Biochemist: The target is a bacterial Knr4/Smi1-like domain-containing protein, with this sequence: MQKINEIIVEIERDKECMVQKLPIPNKNVPLGLPDDLEFYLENYHSIVFFPEAPYSIKIVGLTEFERANKVLIGEENKEDISHNWFLIADDSNSQYITIDLSKDRWGYCYDSFWDRYGVVGEQAIIAKSFTELLERIYACKGQQWYWLQEDFISYGDAYDAI

The starting design is a minibinder of 79 residues: SEAERLLVYRQIYKLSKRFEKKKDDPKFYSPEDAAEIQKVLDQIISRYNNGADLDYVQRLIHEMLRMQAEGFERQQALQ

The two are predicted to dock like this:
């Protein structure tokens, strides 16, 4: 697995991707984030993977980094494990990806397609870190996202017992 | 158990809120598809409130998700 800075530089060198770097590191990034996510949010406004390809997706910046329930449901839900899920990716057509900030699943990323969101058995764990998520999206080169491919095997479901 | 029942309740609540936001939007559903999905949602709520087996309610939830995915896909194909 590459370091976060190495994967972002690789993506930036690819002319089919758009990486928007912040001119000055953002000092308002929340505490308690995984180191790779913190690094990204401090230094970058966004990454758009393959905007001209069929399976483009945007990695959001700090202004859009928000509790998933507020974005997808319209209100908080402090009693459900989804309270700890935050929006990290959006394809502008109902495909979201969330990142988990709970202690037990810290940095895990979920396929959070809009109509499946929050349903037991439908919250596939598609990456165990933000860095892994970026690497695997990039490897698709703008084709079908890896979590939709027929041979994809998830790490499990967000609602699985730990 | 009470914990399992609460989890199912919260799923139904989320389903209702998400569907209410989009059920009348032709980008997502035809009126015919939205009506059929609404019938299944009403069934889920009724079965849950009447103490149906939680595994059965969960299967109805997954059926609703299939119908939503198919309805959305149909509308996308019209683009």
């Amino acid at each position: 697995m590459q370091k976060i800075n190495e994967i972002i530089v690789e993506i930036e060198r690819d002319k089919e991707c758009m990486v928007q770097k912040l001119p000055i590191p953002n000092k308002n990034v929340p505490l308690g984030l995984p180191d790779d996510l913190e690094f990204y949010l401090e230094n970058y406004h966004s990454i758009v993977f393959f905007p001209e390809a069929p399976y483009s997706i945007k990695i959001v910046g700090l202004t859009e980094f928000e509790r998933a329930n507020k974005v997808l449901i319209g209100e908080e839900n402090k009693e459900d494990i989804s309270h700890n899920w935050f929006l990290i990716a959006d394809d502008s057509n109902s495909q979201y990806i969330t990142i988990d900030l709970s202690k037990d699943r810290w940095g895990y990323c979920y396929d959070s397609f809009w109509d499946r969101y929050g349903v037991v058995g439908e919250q596939a764990i598609i990456a165990k870190s933000f860095t892994e998520l970026l690497e695997r999206i990039y490897a698709c080169k703008g084709q079908q996202w890896y979590w939709l491919q027929e041979d994809f095997i998830s790490y499990g479901d967000a609602y699985d017992a730990i | 158990s009470e914990a399992e029942r609460l989890l199912v309740y919260r799923q139904i609540y989320k389903l209702s809120k998400r569907f209410e936001k989009k059920k009348d939007d032709p980008k997502f559903y035809s009126p015919e598809d939205a009506a059929e999905i609404q019938k299944v949602l009403d069934q889920i709520i009724s079965r849950y409130n009447n103490g149906a087996d939680l595994d059965y309610v969960q299967r109805l939830i997954h059926e609703m998700l299939r119908m939503q995915a198919e309805g959305f896909e149909r509308q996308q194909a019209l683009q």

Where do the two meet?

Structural biologist: Mostly on the target's loops. The site includes the target's nonpolar Ile73, Phe113, Trp114, Val119 and Val120, along with acidic Glu75, Glu79, Asp80, Asp115 and Glu122. The binder faces them with helix 1, the following loop and helix 3. Every structure and outcome here is a computed prediction, untested by experiment.

Biochemist: With the starting sequence as the working design, what does p.Lys17His in the binder's helix 1 do?

Structural biologist: It ranks far worse. Lys17 lies against the target's Ile73, and a short, rigid histidine may be unable to copy the contact made by lysine's long, flexible chain. The variant cannot be placed reliably on the target, so that remains an inference.

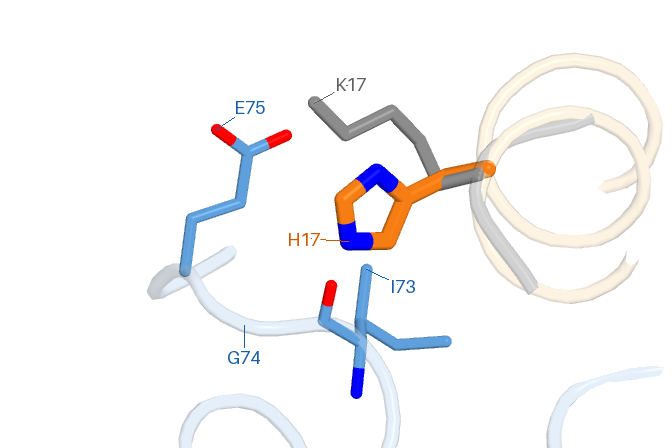
The p.Lys17His variant laid onto the working design's pose, with the old side chain in gray, the new one in orange and target Ile73, Gly74 and Glu75 in blue. Each close-up shows one of several predicted models, with close polar atoms joined by dashes; some don't hold up in repeat predictions, and the text doesn't count them.

Biochemist: What about p.Leu7Glu, earlier in that helix?

Structural biologist: Predicted affinity is much lower. Leu7 rests against the target's Val120 and Tyr159. The variant's binding position is uncertain, but a carboxylate would probably pay heavily for shedding water beside those largely nonpolar side chains.

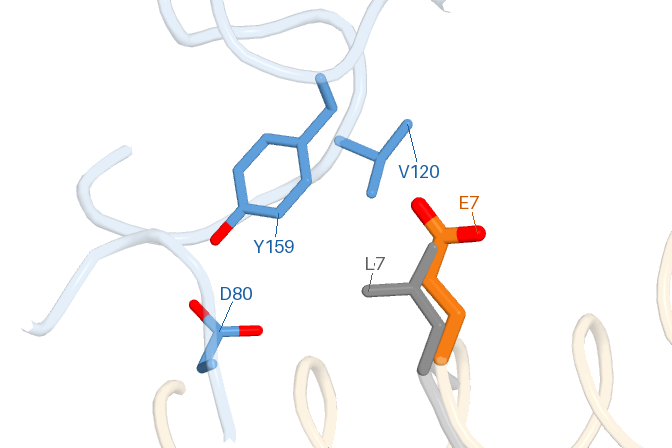
The p.Leu7Glu change, with target Asp80, Val120 and Tyr159.

Biochemist: And p.Leu7Ala at the same position?

Structural biologist: That also ranks far lower, again without a trustworthy arrangement of the complex. Alanine is uncharged, so charge alone cannot explain both trials. Together they suggest that the target's Val120 and Tyr159 need a nonpolar partner large enough to reach them.

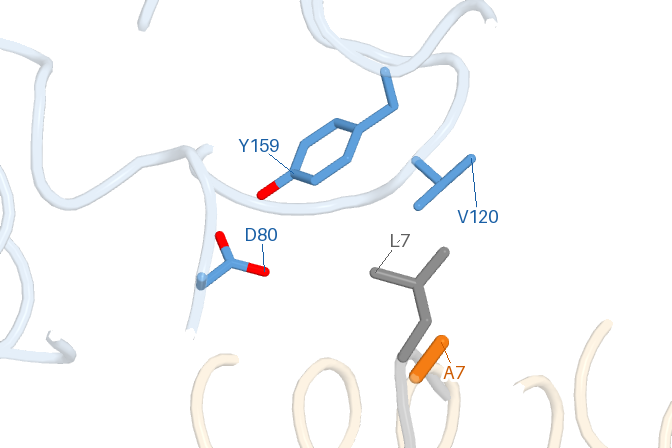
The p.Leu7Ala change, with target Asp80, Val120 and Tyr159.

Biochemist: How does p.Phe28Ile in the binder's loop fare?

Structural biologist: It is predicted to impair binding. Phe28 meets the target's Trp114, and a flat aromatic ring plausibly fits that indole better than branched isoleucine does. The variant's placement is too doubtful to describe new contacts.

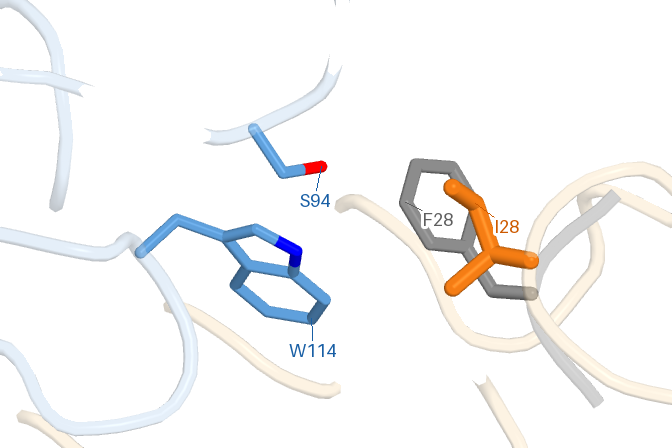
The p.Phe28Ile change beside target Ser94 and Trp114.

Biochemist: What happens with p.Phe72Leu in helix 3?

Structural biologist: The design ranks worse. The binder's Phe72 sits against the target's Phe113, while the leucine variant has no dependable position on the target. Leucine is still hydrophobic, so I infer that the ring's size or shape matters.

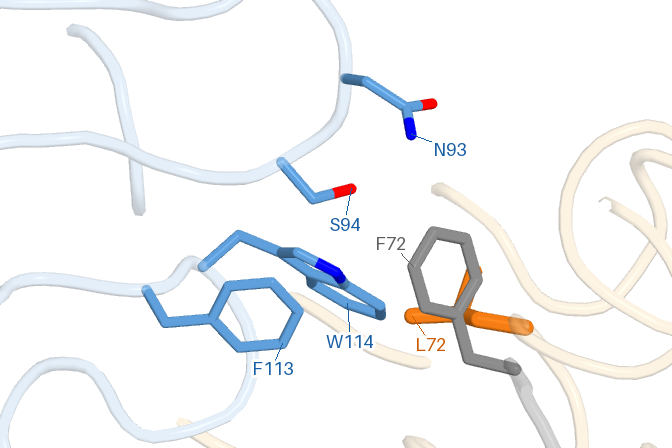
The p.Phe72Leu change, with target Asn93, Ser94, Phe113 and Trp114.

Biochemist: And p.Gln68His, one helical turn away?

Structural biologist: It is predicted to be neutral. Histidine touches the target's Asp115 just as glutamine does. Elsewhere, the binder's His62 loses its hydrogen bond to the target's Glu122, at no evident net cost. The starting sequence remains the working design.

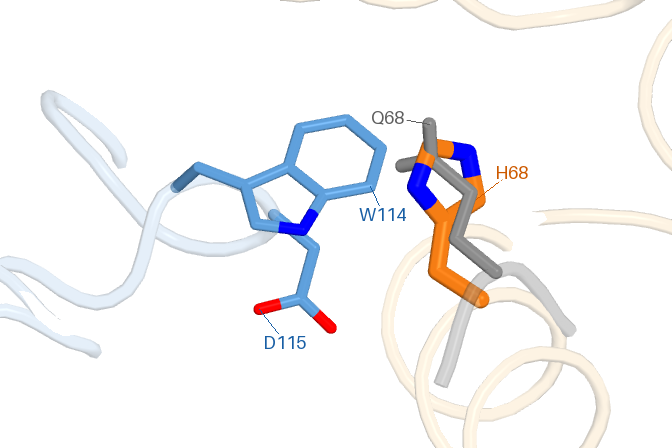
The p.Gln68His change beside target Trp114 and Asp115.

Biochemist: What does p.Arg10Leu do in helix 1?

Structural biologist: Predicted affinity is much higher, and this becomes the working design. Arg10 contacts the target's Glu79 and forms a salt bridge with it. Leucine gives up the bridge but lies against both Glu79 and Asp80, and the binder's Lys14 gains contact with the target's Tyr117.

An exposed salt bridge often earns little, because water competes for both charges. A compact, helix-friendly leucine may do more by covering the carbon portions of those acidic residues.

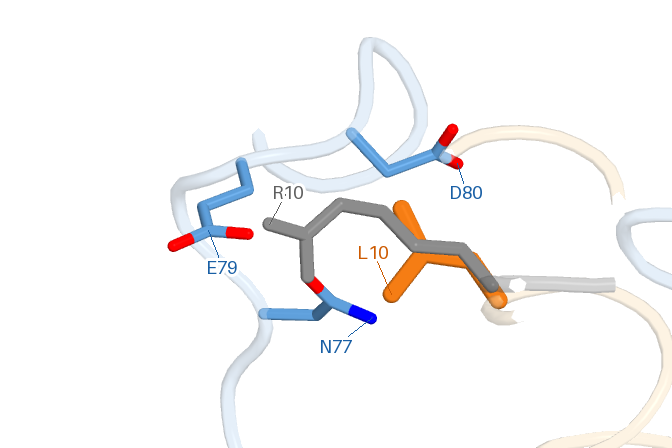
The p.Arg10Leu change, with target Asn77, Glu79 and Asp80.

Biochemist: With Leu10 in place, how does p.Leu6Phe compare?

Structural biologist: It ranks lower. Leu6, on helix 1, only grazes the target's Glu79. Phenylalanine makes fuller contact there, but the binder's Leu10 loses its own contact with Glu79. The ring may be displacing a more useful neighbor.

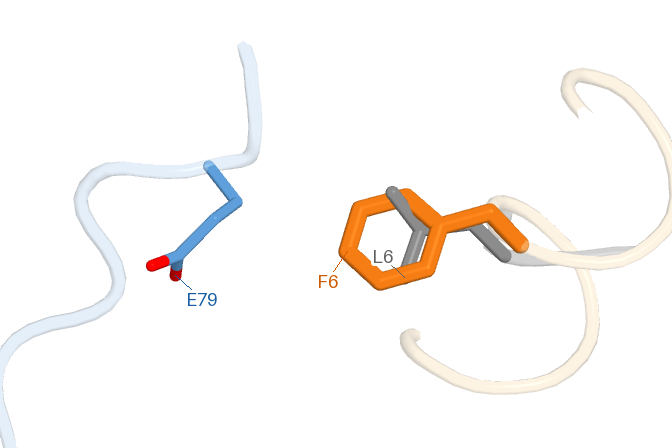
The p.Leu6Phe change beside target Glu79.

Biochemist: What does p.Gln68His do in this background?

Structural biologist: Here it is predicted to be deleterious. Either side chain touches the target's Asp115, but with histidine the binder's Arg18 no longer rests against that aspartate, which may account for the cost. A change that is neutral in one sequence need not be so in another.

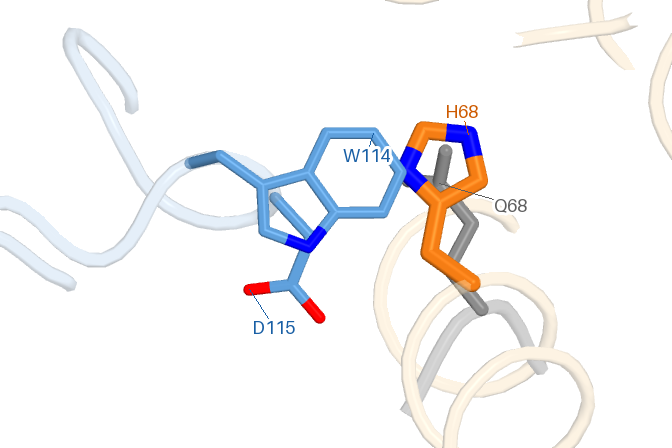
The p.Gln68His change, with target Trp114 and Asp115.

Biochemist: And p.Tyr29Leu in the loop?

Structural biologist: It ranks about the same and is not kept. Neither residue holds a steady target contact in this background. The binder's Phe28 gains contact with target Ser94, and its Gln68 reaches target Trp114 and hydrogen-bonds to the Asp115 backbone. Meanwhile, the binder's Arg18 loses packing against Trp114 and Asp115. These shifts may cancel out.

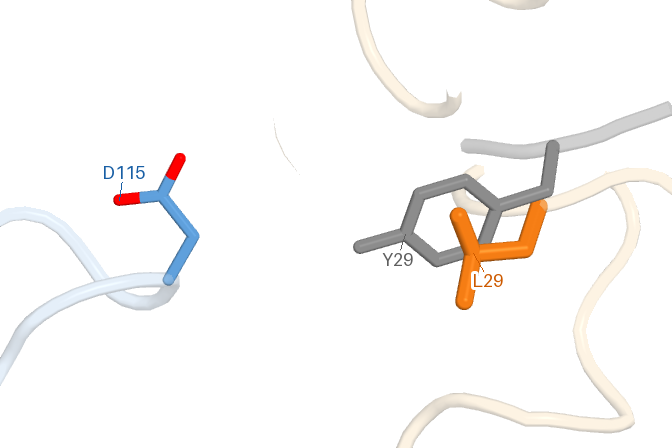
The p.Tyr29Leu change, shown with target Asp115.

Biochemist: How about p.Leu6Asn in helix 1?

Structural biologist: Predicted affinity is lower. Leucine's faint contact with the target's Glu79 gives way to no consistent contact, which hardly explains the result. Both asparagine and phenylalanine favor helices less than leucine does, so helix stability could contribute to both outcomes at this position.

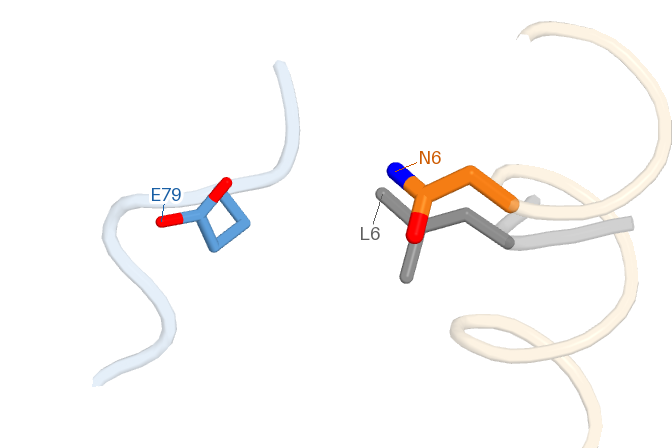
The p.Leu6Asn change, shown with target Glu79.

Biochemist: What comes of p.Arg18Ile, farther along that helix?

Structural biologist: It is predicted to improve binding and joins Leu10 in the working design. Arg18 contacts the target's Ile73, Trp114, Asp115 and Tyr117, and hydrogen-bonds to the backbones of Trp114, Asp115 and Tyr117. Isoleucine loses those bonds but still meets Ile73, Trp114 and Tyr117, probably covering them without the cost of burying a charge.

Elsewhere, the binder's Tyr13 and Lys27 gain contacts with target Asn77 and Asn93, respectively, and its Lys14 hydrogen-bonds to target Tyr159. Its Gln68 loses contact with target Asp115.

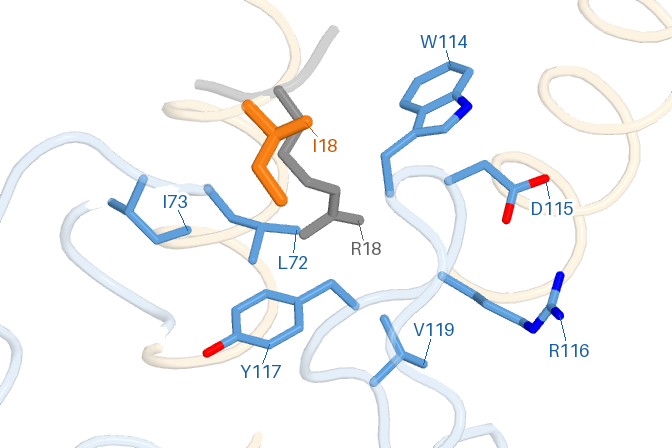
The p.Arg18Ile change among target Leu72, Ile73, Trp114, Asp115, Arg116, Tyr117 and Val119.

Biochemist: What is the effect of p.Lys27Ser in the loop?

Structural biologist: That trial ranks worse. Lys27 hydrogen-bonds to the target's Ser92 backbone and to Asn93, and also lies along Asn93. Serine keeps no lasting contact, presumably because it is too short to span the gap. The binder's Phe72 also loses touch with the target's Trp114.

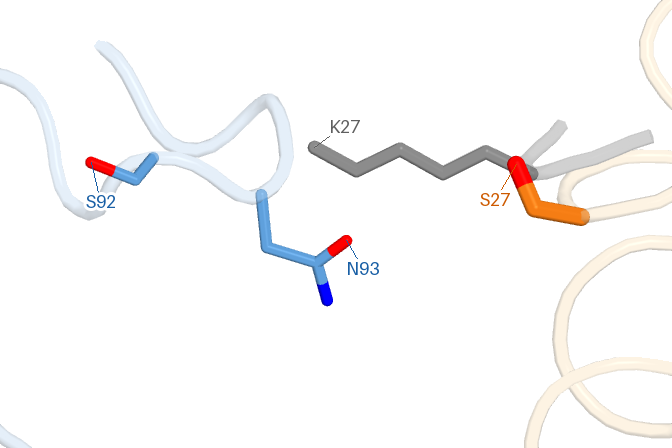
The p.Lys27Ser change, with target Ser92 and Asn93.

Biochemist: And p.Tyr13Asn in helix 1?

Structural biologist: Predicted affinity is essentially unchanged, so Tyr13 stays. Tyrosine leans on the target's Ile73, Glu75 and Asn77 and hydrogen-bonds to Glu75. Asparagine retains only the hydrogen bond, suggesting that the ring's contacts add little here.

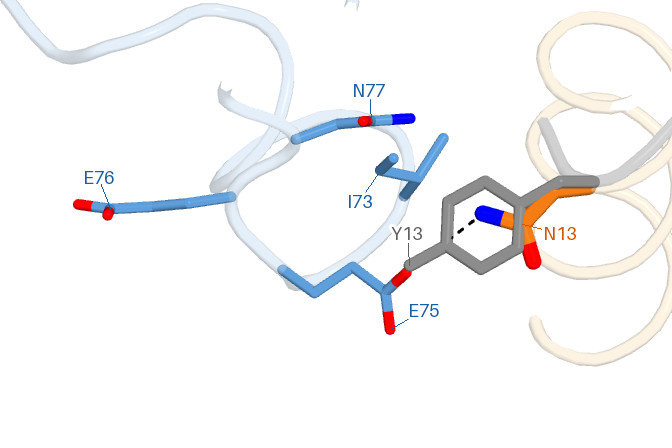
The p.Tyr13Asn change, with target Ile73, Glu75, Glu76 and Asn77.

Biochemist: How does p.Ile18Leu, a swap between isomers, compare?

Structural biologist: It ranks lower. Leucine keeps isoleucine's contacts with the target's Ile73, Trp114 and Tyr117 and adds Leu72. The binder's Lys21 moves its hydrogen bond from the backbone of target Val71 to that of Leu72. The binder's Tyr13 loses contact with target Asn77, and its Lys14 loses the bond to target Tyr159. Isoleucine's branching may seat the helix better, though the contacts do not settle the cause.

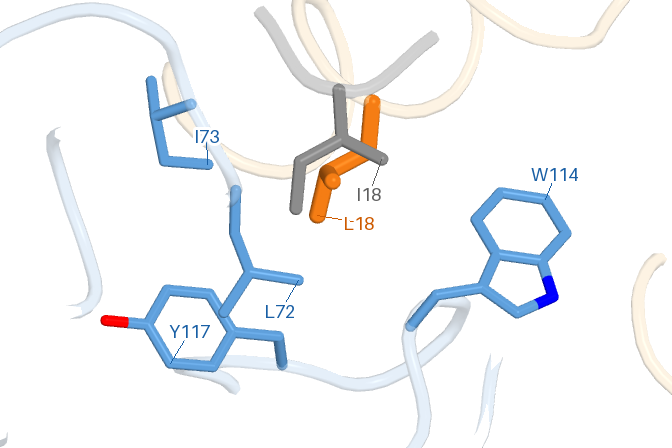
The p.Ile18Leu change among target Leu72, Ile73, Trp114 and Tyr117.

Biochemist: What about p.Leu65Val in helix 3?

Structural biologist: It is predicted to be beneficial and is carried forward. Valine touches the same target residues as leucine: Arg116, Val119 and Glu122. The binder's Ile18 gains contact with target Leu72, while its Tyr13 and His62 stop resting against target Asn77 and Glu122, respectively, and its Lys14 loses the hydrogen bond to target Tyr159.

The smaller side chain may let the helices settle differently, but the contacts offer no clear explanation. The same Tyr13 and Lys14 losses accompany p.Ile18Leu, so they alone do not decide the ranking.

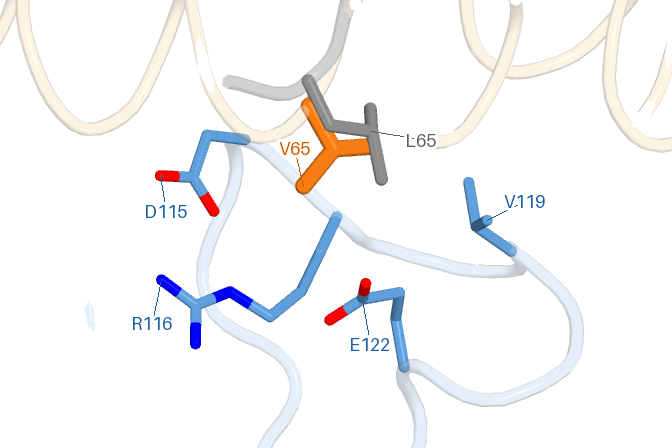
The p.Leu65Val change, with target Asp115, Arg116, Val119 and Glu122.

Biochemist: Which design ranks best overall?

Structural biologist: The one carrying p.Arg10Leu + p.Arg18Ile + p.Leu65Val. It ranks far better than the start, and its interface is predicted with confidence. Its sequence is: SEAERLLVYLQIYKLSKIFEKKKDDPKFYSPEDAAEIQKVLDQIISRYNNGADLDYVQRLIHEMVRMQAEGFERQQALQ

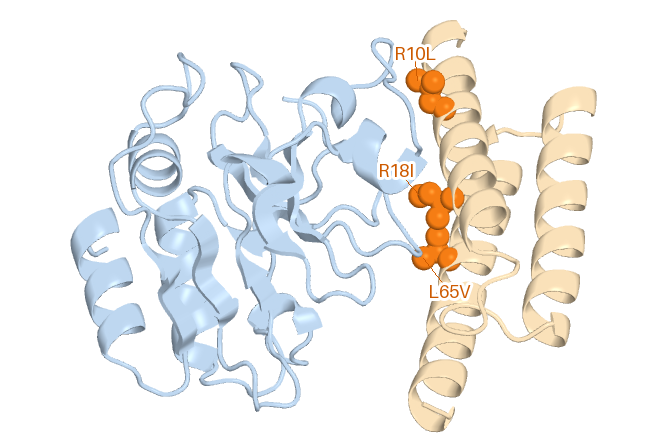
The whole final complex, with the target in pale blue, the binder in pale orange and the changed side chains Leu10, Ile18 and Val65 as orange spheres.

Biochemist: So what does this target want from a binder?

Structural biologist: The predictions favor nonpolar side chains of particular sizes and shapes. On the binder's helices, that means Leu7 against target Val120 and Tyr159, Leu10 against target Glu79 and Asp80, Ile18 against target Leu72, Ile73 and Tyr117, and a small Val65 beside target Val119. The binder's Gln11, Leu15 and Ile61 also surround that valine, though no trial varies them. Aromatic rings are favored at binder positions 28 and 72, facing the target's Trp114 and Phe113.

Around these, the predictions favor long lysines: the binder's Lys17 reaches target Ile73 and forms a salt bridge with Glu75, and its Lys27 hydrogen-bonds to target Ser92 and Asn93. The binder's Lys14 pairs with target Asp80, but its importance is untested. Binder positions 13 and 29 tolerate the changes tried.

The predictions argue against shrinking or charging the binder's Leu7, replacing the rings at 28 and 72 with aliphatic chains, or shortening Lys17 or Lys27. They also disfavor phenylalanine or asparagine at 6, leucine in place of Ile18, and histidine at 68 once Leu10 is present. Although the site is acidic, they favor well-fitted hydrophobic side chains over arginine at both 10 and 18.